# Side-chain replacements in a minibinder against GatD

The target was GatD, a subunit of bacterial lipid II isoglutaminyl synthase: MTSRDSAVRICVLYPELLGTYGDGGNARVLSRRLAWRDIAAEVHTVGAGEAVPDSCDLYLVGGGEDGPQTQAARELQASGALHRAVDRGAVVFAVCAGMQILGSRFPDADGIDRPGLGLLDCVTMRVDRPRAVGELLTTDATVTGPGGSTVPLGPLTGFENHAGRTVAGSSAIALGRVEVGEGNGDGTEGVVTGRVIGTYLHGPALARNHRLADALLGLVVGADLLTPLDDADVEALRTERQAAARRDRVGSGHDSLHRRRRP

The starting binder had 77 residues: MKVKLEAEKDGEVYSVEVEGDESEINLLYRLVRKFSRRVPKGSSATLSIDGEIVEEFVYSPESLTQVVDRRILKQFL

The predicted pose of the binder on its target:
């Protein structure tokens, strides 16, 4: 029985451990986009040490520092609730540290390789290079839709701030391909395994990328209920950021030096 | 519009600013990499728009990201 008379339940996991990058705005974006369509939403916040419900429709796992990330991983492993929710078909959207702990292995604060939750088919490693900080622009972004279909998302834009390298395994696909920035470190960005989606995009990611937000909601409520919204302001920002990101990439290279224009 | 990031730690003041006709987001993004490379973690920091402080924070890579996300989110919600 699929009903939109019942609220969409969104669970925000451990914001005090995994919300330090401001990714909590993703829940607000999802709730607002549902409300604009007269679809009720309930946001449930689960703090450290609290019981994790396995009955929500969508789970948000934000970014955080390496120590808190390890604690979050341990609590989710011990709980088993997120695994049961995913088995039942729940959607998971995980950002930065959240993506890393959902993989099969990730480095802790001391650089020691730790088992992750195994909900994303990927491995994250610490790299001995400067943190990737700055604008991240990707193309050819897709998620897996109903029946294993491919749902194209167009370009994704955002801000990255991490020191990881993530390698997707054979049962995953990349969320997108890097045009500007670092992403996973191999020319790809993010990881998709079924209904579990991970990314290095901040911004918040869903505020900057309304098609991704609606793709996630479409997995929960069905795309037919997602009547078009007026996204002109978001599209304008996305266009501006795409142009700016492309200029910065060219401006950091040899050829861009001969074309400087001053305002 | 004028966008300014300032930080102070142990009596040392660090400041970056930019002025232009671009959006707040464009101007802010021009500053963040430069700021992040020079400001020590733990510095007392502010973000100002046209001379008014709009964010106060203790600098870290994480808190800078949080500030940037908040500015963008305000434009959509």
């Amino acid at each position: 029985m699929t009903s939109r008379d019942s609220a969409v339940r969104i669970c925000v996991l451990y914001p005090e451990l995994l919300g330090t990058y401001g990714d909590g705005g993703n829940a607000r974006v999802l709730s607002r986009r549902l409300a604009w369509r007269d679809i009720a939403a309930e946001v449930h916040t689960v703090g450290a040490g609290e019981a994790v419900p396995d009955s929500c429709d969508l789970y948000l796992v934000g970014g955080g520092e390496d120590g808190p990330q390890t604690q979050a991983a341990r609590e989710l492993q011990a709980s088993g609730a997120l695994h049961r929710a995913v088995d039942r078909g729940a959607v998971v959207f995980a950002v930065c540290a959240g993506m890393q702990i959902l993989g099969s292995r990730f480095p802790d604060a001391d650089g020691i390789d730790r088992p992750g939750l195994g909900l994303l088919d990927c491995v994250t490693m610490r790299v001995d290079r400067p943190r990737a900080v700055g604008e991240l622009l990707t193309t050819d972004a897709t998620v897996t839709g109903p029946g294993g279909s491919t749902v194209p998302l167009g370009p994704l834009t955002g801000f990255e701030n991490h020191a990881g390298r993530t390698v997707a395994g054979s049962s995953a696909i990349a969320l997108g391909r890097v045009e500007v920035g670092e992403g996973n470190g191999d020319g790809t960005e993010g990881v998709v395994t079924g209904r579990v989606i991970g990314t290095y995009l901040h911004g918040p990611a869903l505020a900057r990328n309304h098609r991704l937000a609606d793709a996630l909601l479409g997995l929960v409520v069905g795309a037919d209920l997602l009547t078009p919204l007026d996204d002109a302001d978001v599209e304008a920002l996305r266009t501006e950021r795409q142009a700016a990101a492309r200029r910065d990439r060219v401006g950091s290279g040899h050829d861009s030096l001969h074309r400087r224009r001053r305002p | 519009m004028k966008v300014k990031l300032e930080a102070e730690k142990d009596g040392e003041v660090y400041s970056v600013e930019v002025e232009g006709d671009e959006s707040e987001i464009n101007l802010l993004y021009r500053l963040v990499r430069k700021f992040s490379r020079r400001v020590p973690k733990g510095s007392s920091a502010t973000l100002s728009i046209d001379g008014e402080i709009v964010e106060e924070f203790v600098y870290s890579p994480e808190s800078l990201t949080q500030v940037v996300d908040r500015r963008i989110l305000k434009q959509f919600l």

Two binder helices lay across the site. The first faced the target's Val133, Glu135, Phe159, Leu237, Glu240 and Arg241. The second ran from the target's Tyr21, over its Gly203–Pro204 loop, to Arg28, Arg32 and Val234. Every structure and binding outcome here was computed, and none was measured. Each variant was built on the best design so far and compared with it.

## N26K and L77F

With N26K and L77F, the binder was less likely to bind, by the model. Its Asn26 had hydrogen-bonded to the target's Glu240 and Arg241, whereas lysine only grazed Asp233. At the binder's C-terminus, Leu77 had rested on the target's Arg28, Val29 and Arg32, but phenylalanine kept only Arg28. The whole binder shifted, and either replacement could have been responsible.

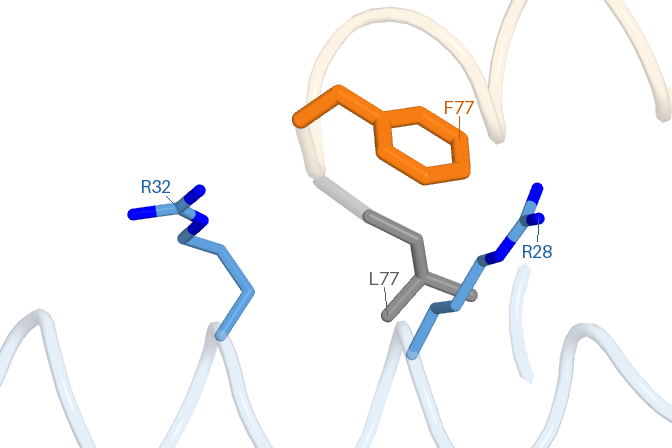
L77F near the target's Arg28 and Arg32, with the old binder laid onto the new pose, the old side chain gray, the new one orange and target residues blue. Each close-up shows one of several predicted models, with close polar atoms joined by dashes; the text goes by what most predictions agree on, which may be fewer bonds.

## Y29V and L73V

Predicted affinity fell with Y29V and L73V, and the model could not place the binder reliably. Tyr29, in the first helix, had lain against the target's Glu135, Phe159 and Arg241 and hydrogen-bonded to Arg208. Leu73, in the second, had covered the target's Gly25, Arg28 and Pro204. Valine is shorter than both and less comfortable in helices, so reach or helix stability may have suffered.

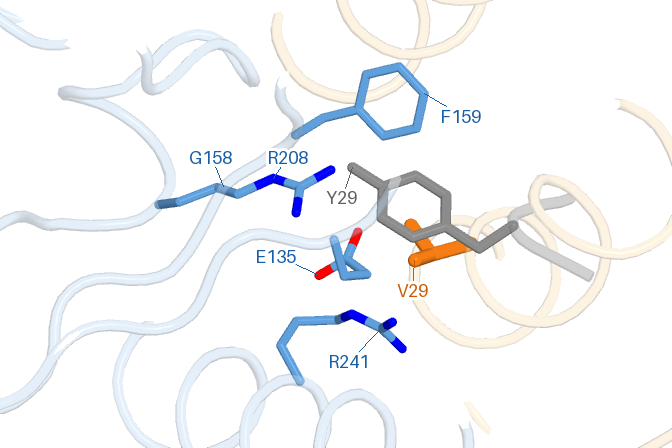
Y29V with the target's Glu135, Phe159, Arg208 and Arg241.

## L77Q

L77Q alone was predicted to diminish binding and left the pose uncertain. Glutamine is similar to leucine in size but has a polar tip. The target's Val29 and the hydrocarbon stems of Arg28 and Arg32 probably offered a greasy surface better suited to leucine.

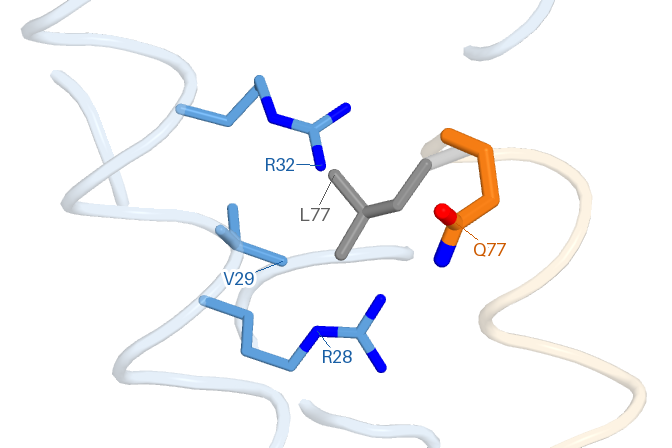
L77Q laid onto the earlier design's pose, beside the target's Arg28, Val29 and Arg32.

## V18I and F76L

The variant with V18I and F76L scored above the starting design and became the best design so far. Binder position 18, in the second strand, made no lasting target contact with either side chain. Phe76, at the end of the second helix, had touched the target's Val234 and Leu237, while leucine settled against Ala207, Asp233 and Val234.

The binder's Arg33 also gained a salt bridge to the target's Asp248, although Asn26 and Tyr29 lost some contacts. Leucine may have fitted better, but an effect of Ile18 on the fold could not be excluded.

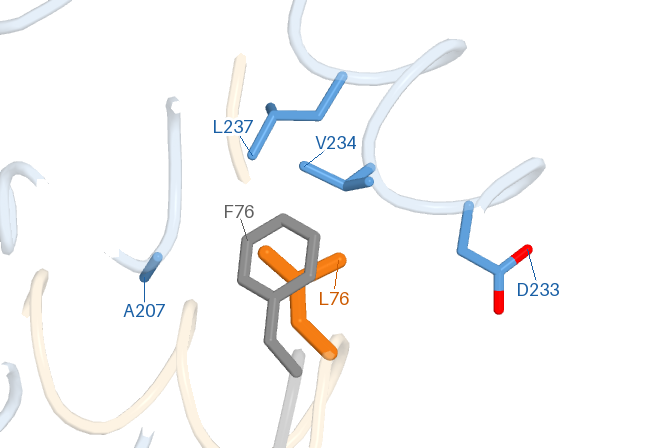
F76L among the target's Ala207, Asp233, Val234 and Leu237.

## E22L and Y29H

E22L with Y29H lowered predicted affinity. Binder loop position 22 had no steady partner before or after. His29 kept tyrosine's hydrogen bond to the target's Arg208 and its contact with Arg241, and touched Glu135, but no longer packed against Arg208. Elsewhere, the binder's Arg33 lost its salt bridge. Keeping the hydrogen bond did not suffice, perhaps because the larger ring also mattered.

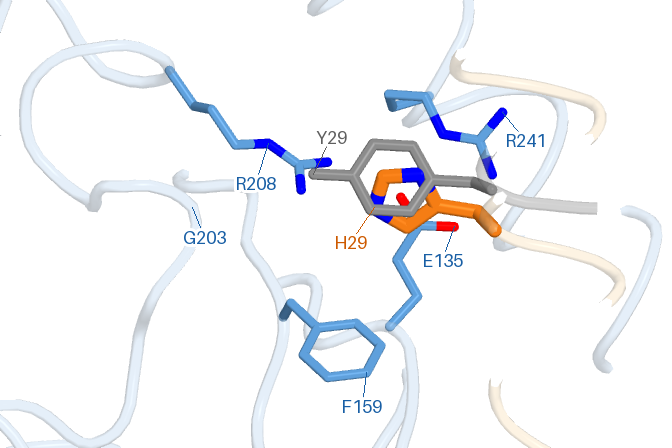
Y29H with the target's Glu135, Phe159, Arg208 and Arg241.

## E8H and E12R

E8H and E12R left predicted binding essentially unchanged and were not kept. The binder's Glu8 and Glu12, on neighboring strands, had formed salt bridges with Arg262 and Arg261 in the target's tail. Neither new side chain found a regular partner. Exposed charge pairs compete with water, which may explain why these seemed dispensable.

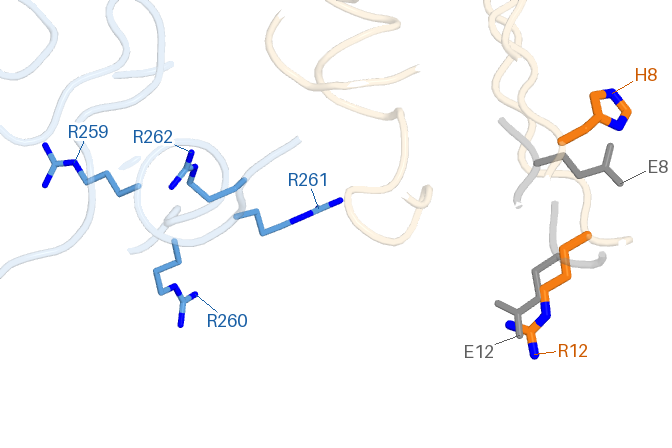
E12R and E8H beside the target's Arg259 through Arg262.

## T65V and L77R

The model judged the variant with T65V and L77R far less likely to bind, and gave it no dependable pose. Thr65, in the binder's second helix, had touched the target's Tyr21 and Phe159, and valine kept its shape but removed its hydroxyl. Leu77 had nestled among the target's Arg28, Val29, Arg32 and Trp36. Another arginine there would invite repulsion, though the cost could not be divided between the replacements.

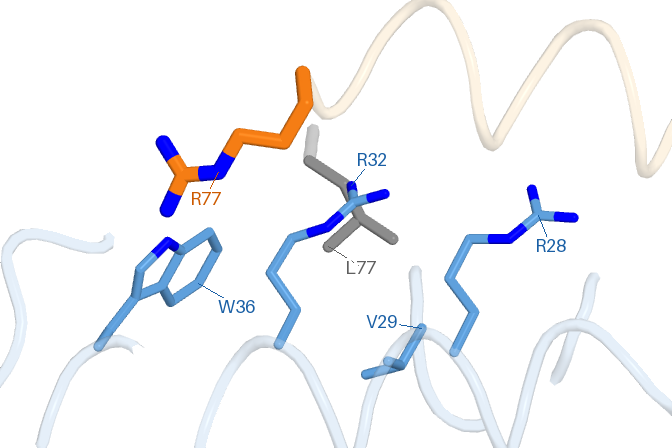
L77R with the target's Arg28, Val29, Arg32 and Trp36.

## R70K

R70K scored about level with the best design so far and was set aside. Although it lay in the binder's second helix, position 70 made no sustained target contact with either residue, and the replacement preserved its positive charge.

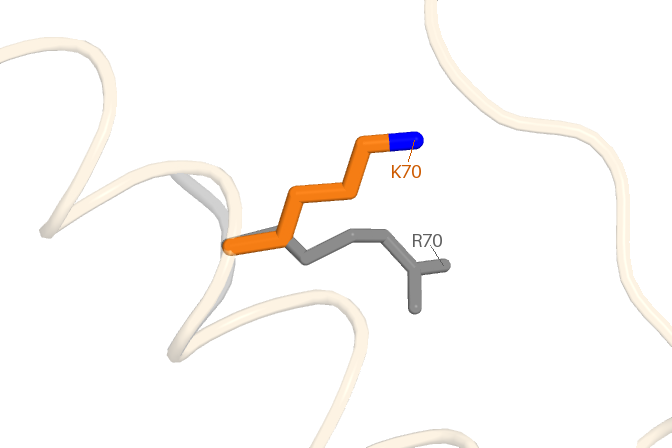
R70K, with no target residue close enough to be drawn.

## D69L

Predicted affinity dropped sharply with D69L, and no reliable pose emerged. The binder's Asp69 had sat against the target's Gly203 and Pro204, and in the starting design it had hydrogen-bonded to the Gly203 backbone. Exposed backbone often suits a compact polar partner, and leucine probably could not fill that role.

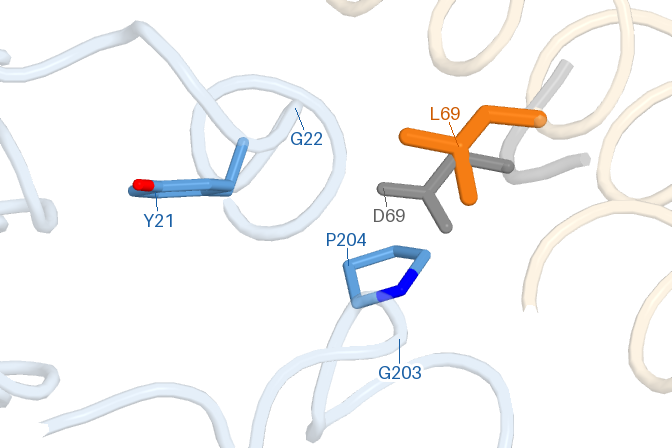
D69L near the target's Tyr21, Gly22, Gly203 and Pro204.

## I25M and E62A

Together, I25M and E62A were predicted to diminish binding. Met25, in the binder's first helix, touched the target's Leu237 just as isoleucine had. Ala62, early in the second helix, kept contact with the target's Thr20 and Tyr21 and removed a negative charge near Glu65. These contacts did not explain the decline.

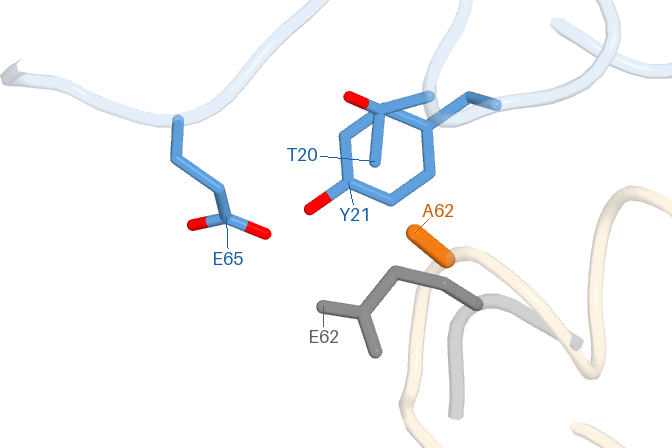
E62A beside the target's Thr20, Tyr21 and Glu65.

## L76E

L76E scored far below the best design so far, with no trustworthy placement on the target. The binder's Leu76 had occupied a largely nonpolar patch formed by the target's Ala207, Asp233 and Val234. Glutamate there would probably have to shed water while approaching the like charge of Asp233.

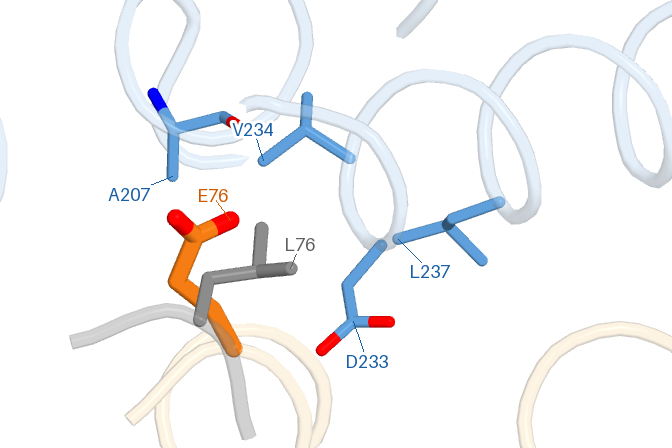
L76E among the target's Ala207, Asp233, Val234 and Leu237.

## E6M and E22F

E6M and E22F made binding less likely, by the model. Position 6, in the binder's first strand, stayed clear of the target, and Phe22 only brushed the target's Arg247. The binder's Arg30 came close to that same arginine, while Arg33 lost its salt bridge to Asp248. The variant thus appeared to add greasy surface with little to bury it against, while worsening the charge pairing.

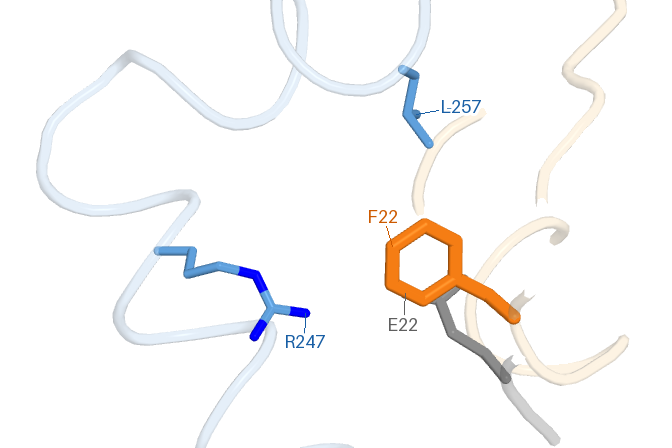
E22F with the target's Arg247 and Leu257.

## E6D and L76F

E6D with L76F caused a large fall in predicted affinity and left the pose unresolved. The binder's Glu6 had no steady target contact, but aspartate is a poor strand former and might have unsettled the fold. Phe76 gave up leucine's fit against the target's Ala207, Asp233 and Val234. Since the starting design had docked with Phe76, the ring alone was not an obvious explanation for so large a loss.

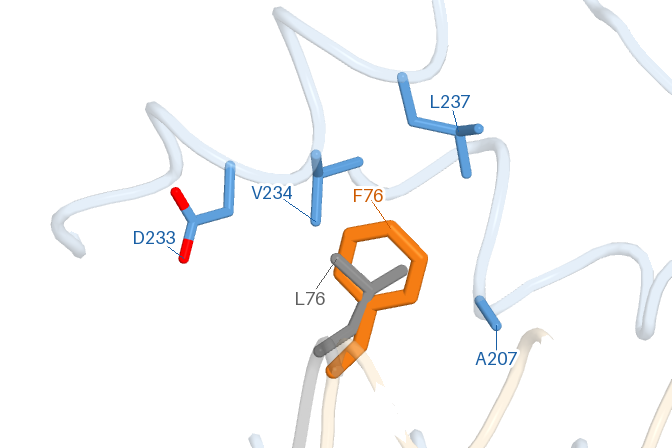
L76F with the target's Ala207, Asp233, Val234 and Leu237.

## K34V

K34V was predicted to boost binding and was carried forward. Lys34, in the binder's first helix, had touched Asp255 in the target's tail. Valine kept that contact and added Leu257, while the binder's Glu12, Val13 and Ile18 gained packing against the tail's Arg261, Arg260 and Asp255, respectively. A small nonpolar side chain probably gave Leu257 a better resting place and helped the tail lie along the binder.

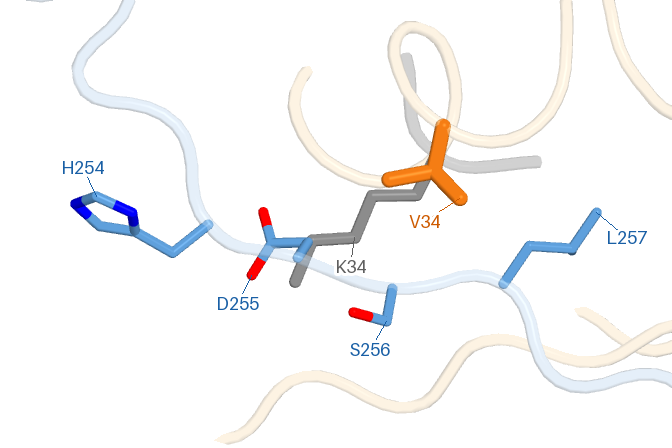
K34V beside the target's His254, Asp255, Ser256 and Leu257.

## N26S and R70K

Predicted affinity rose substantially with N26S and R70K, and this variant became the best design so far. Ser26 kept asparagine's hydrogen bond to the target's Arg241, and Lys70 remained out of contact. Along the binder's first helix, Ile25 gained packing on the target's Arg241, Tyr29 on Glu135 and Ser36 on Val133, though some other contacts disappeared.

The smaller serine may have let this helix seat better. R70K had been neutral alone, which pointed toward N26S, but that comparison came before Val34 was present.

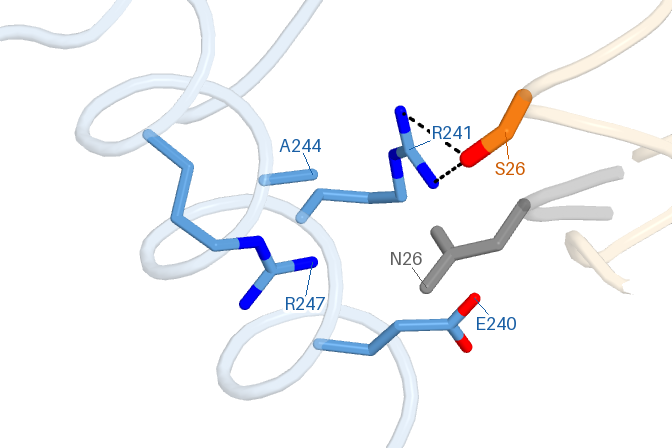
N26S with the target's Glu240, Arg241, Ala244 and Arg247.

## V34K and Q66L

The variant carrying V34K and Q66L scored below the best design so far. Lys34 lost contact with the target's Leu257, as did the binder's Tyr14 and Phe35, consistent with the earlier preference for valine. Gln66, in the second helix, had touched the target's Gly19 and hydrogen-bonded to the backbone of Thr20 and Gly63. Leucine leaned on Tyr21 but could not supply those bonds. Both replacements may have contributed.

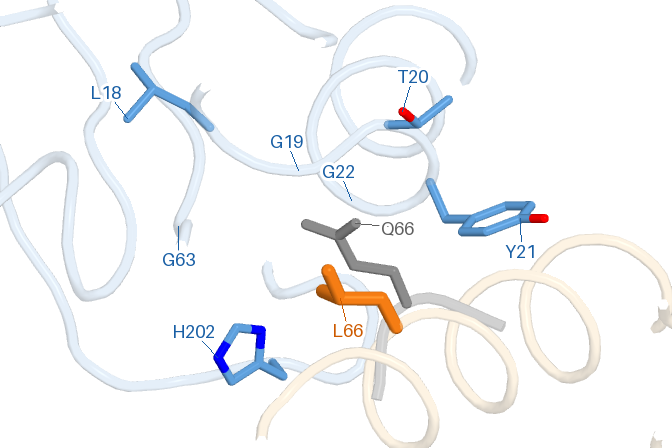
Q66L near the target's Gly19, Thr20, Tyr21 and Gly63.

## Q66K and D69S

Q66K and D69S were predicted to diminish binding greatly. The binder's Lys66 lay against the target's Tyr21 and Gly22 without glutamine's backbone hydrogen bonds. Ser69 still hydrogen-bonded to the target's Gly203 backbone, but lost aspartate's packing against His202, Gly203 and Pro204. Alongside D69L, this suggested that position 69 needed both polarity and the right shape, although Lys66 could also have caused the loss.

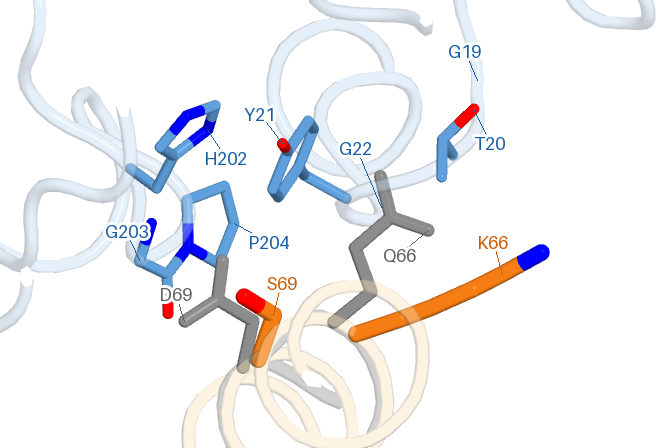
Q66K and D69S with the target's Thr20, Tyr21, Gly22, His202, Gly203 and Pro204.

## The final design

The best design overall carried V18I, N26S, K34V, R70K and F76L. It had a confidently modelled interface and scored far above the start.

Its sequence was: MKVKLEAEKDGEVYSVEIEGDESEISLLYRLVRVFSRRVPKGSSATLSIDGEIVEEFVYSPESLTQVVDKRILKQLL

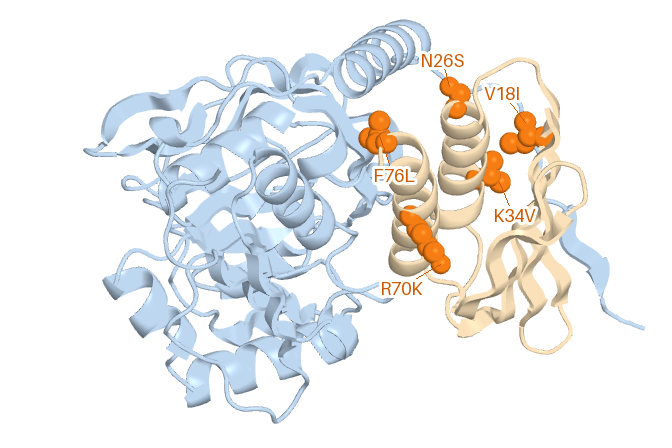
The final complex, with the target pale blue, the binder pale orange and side chains that differ from the start as orange spheres.

## What this target wants from a binder

On the binder's second helix, the predictions favored polar groups facing target backbone: Asp69 at Gly203 and, less certainly, Gln66 at Thr20 and Gly63. Farther along they favored leucines, with Leu76 on the target's Ala207, Val234 and Leu237, and Leu77 on Arg28, Arg32 and Trp36. Leu73 covered the target's Pro204 but was never replaced alone.

On the first helix, they favored a small nonpolar Val34 against the target's Leu257. Paired replacements also suggested a small hydrogen-bonding Ser26 beside the target's Arg241, and a large aromatic Tyr29 reaching Phe159 and Arg208. The binder's strands lay along the target's tail, where the salt bridges from Glu8 and Glu12 appeared optional.

The predictions argued most clearly against leucine at binder position 69, a negative charge at 76 and a polar side chain at 77. Variants that added greasy residues at loop position 22, which had little to pack against, also fared worse in the model.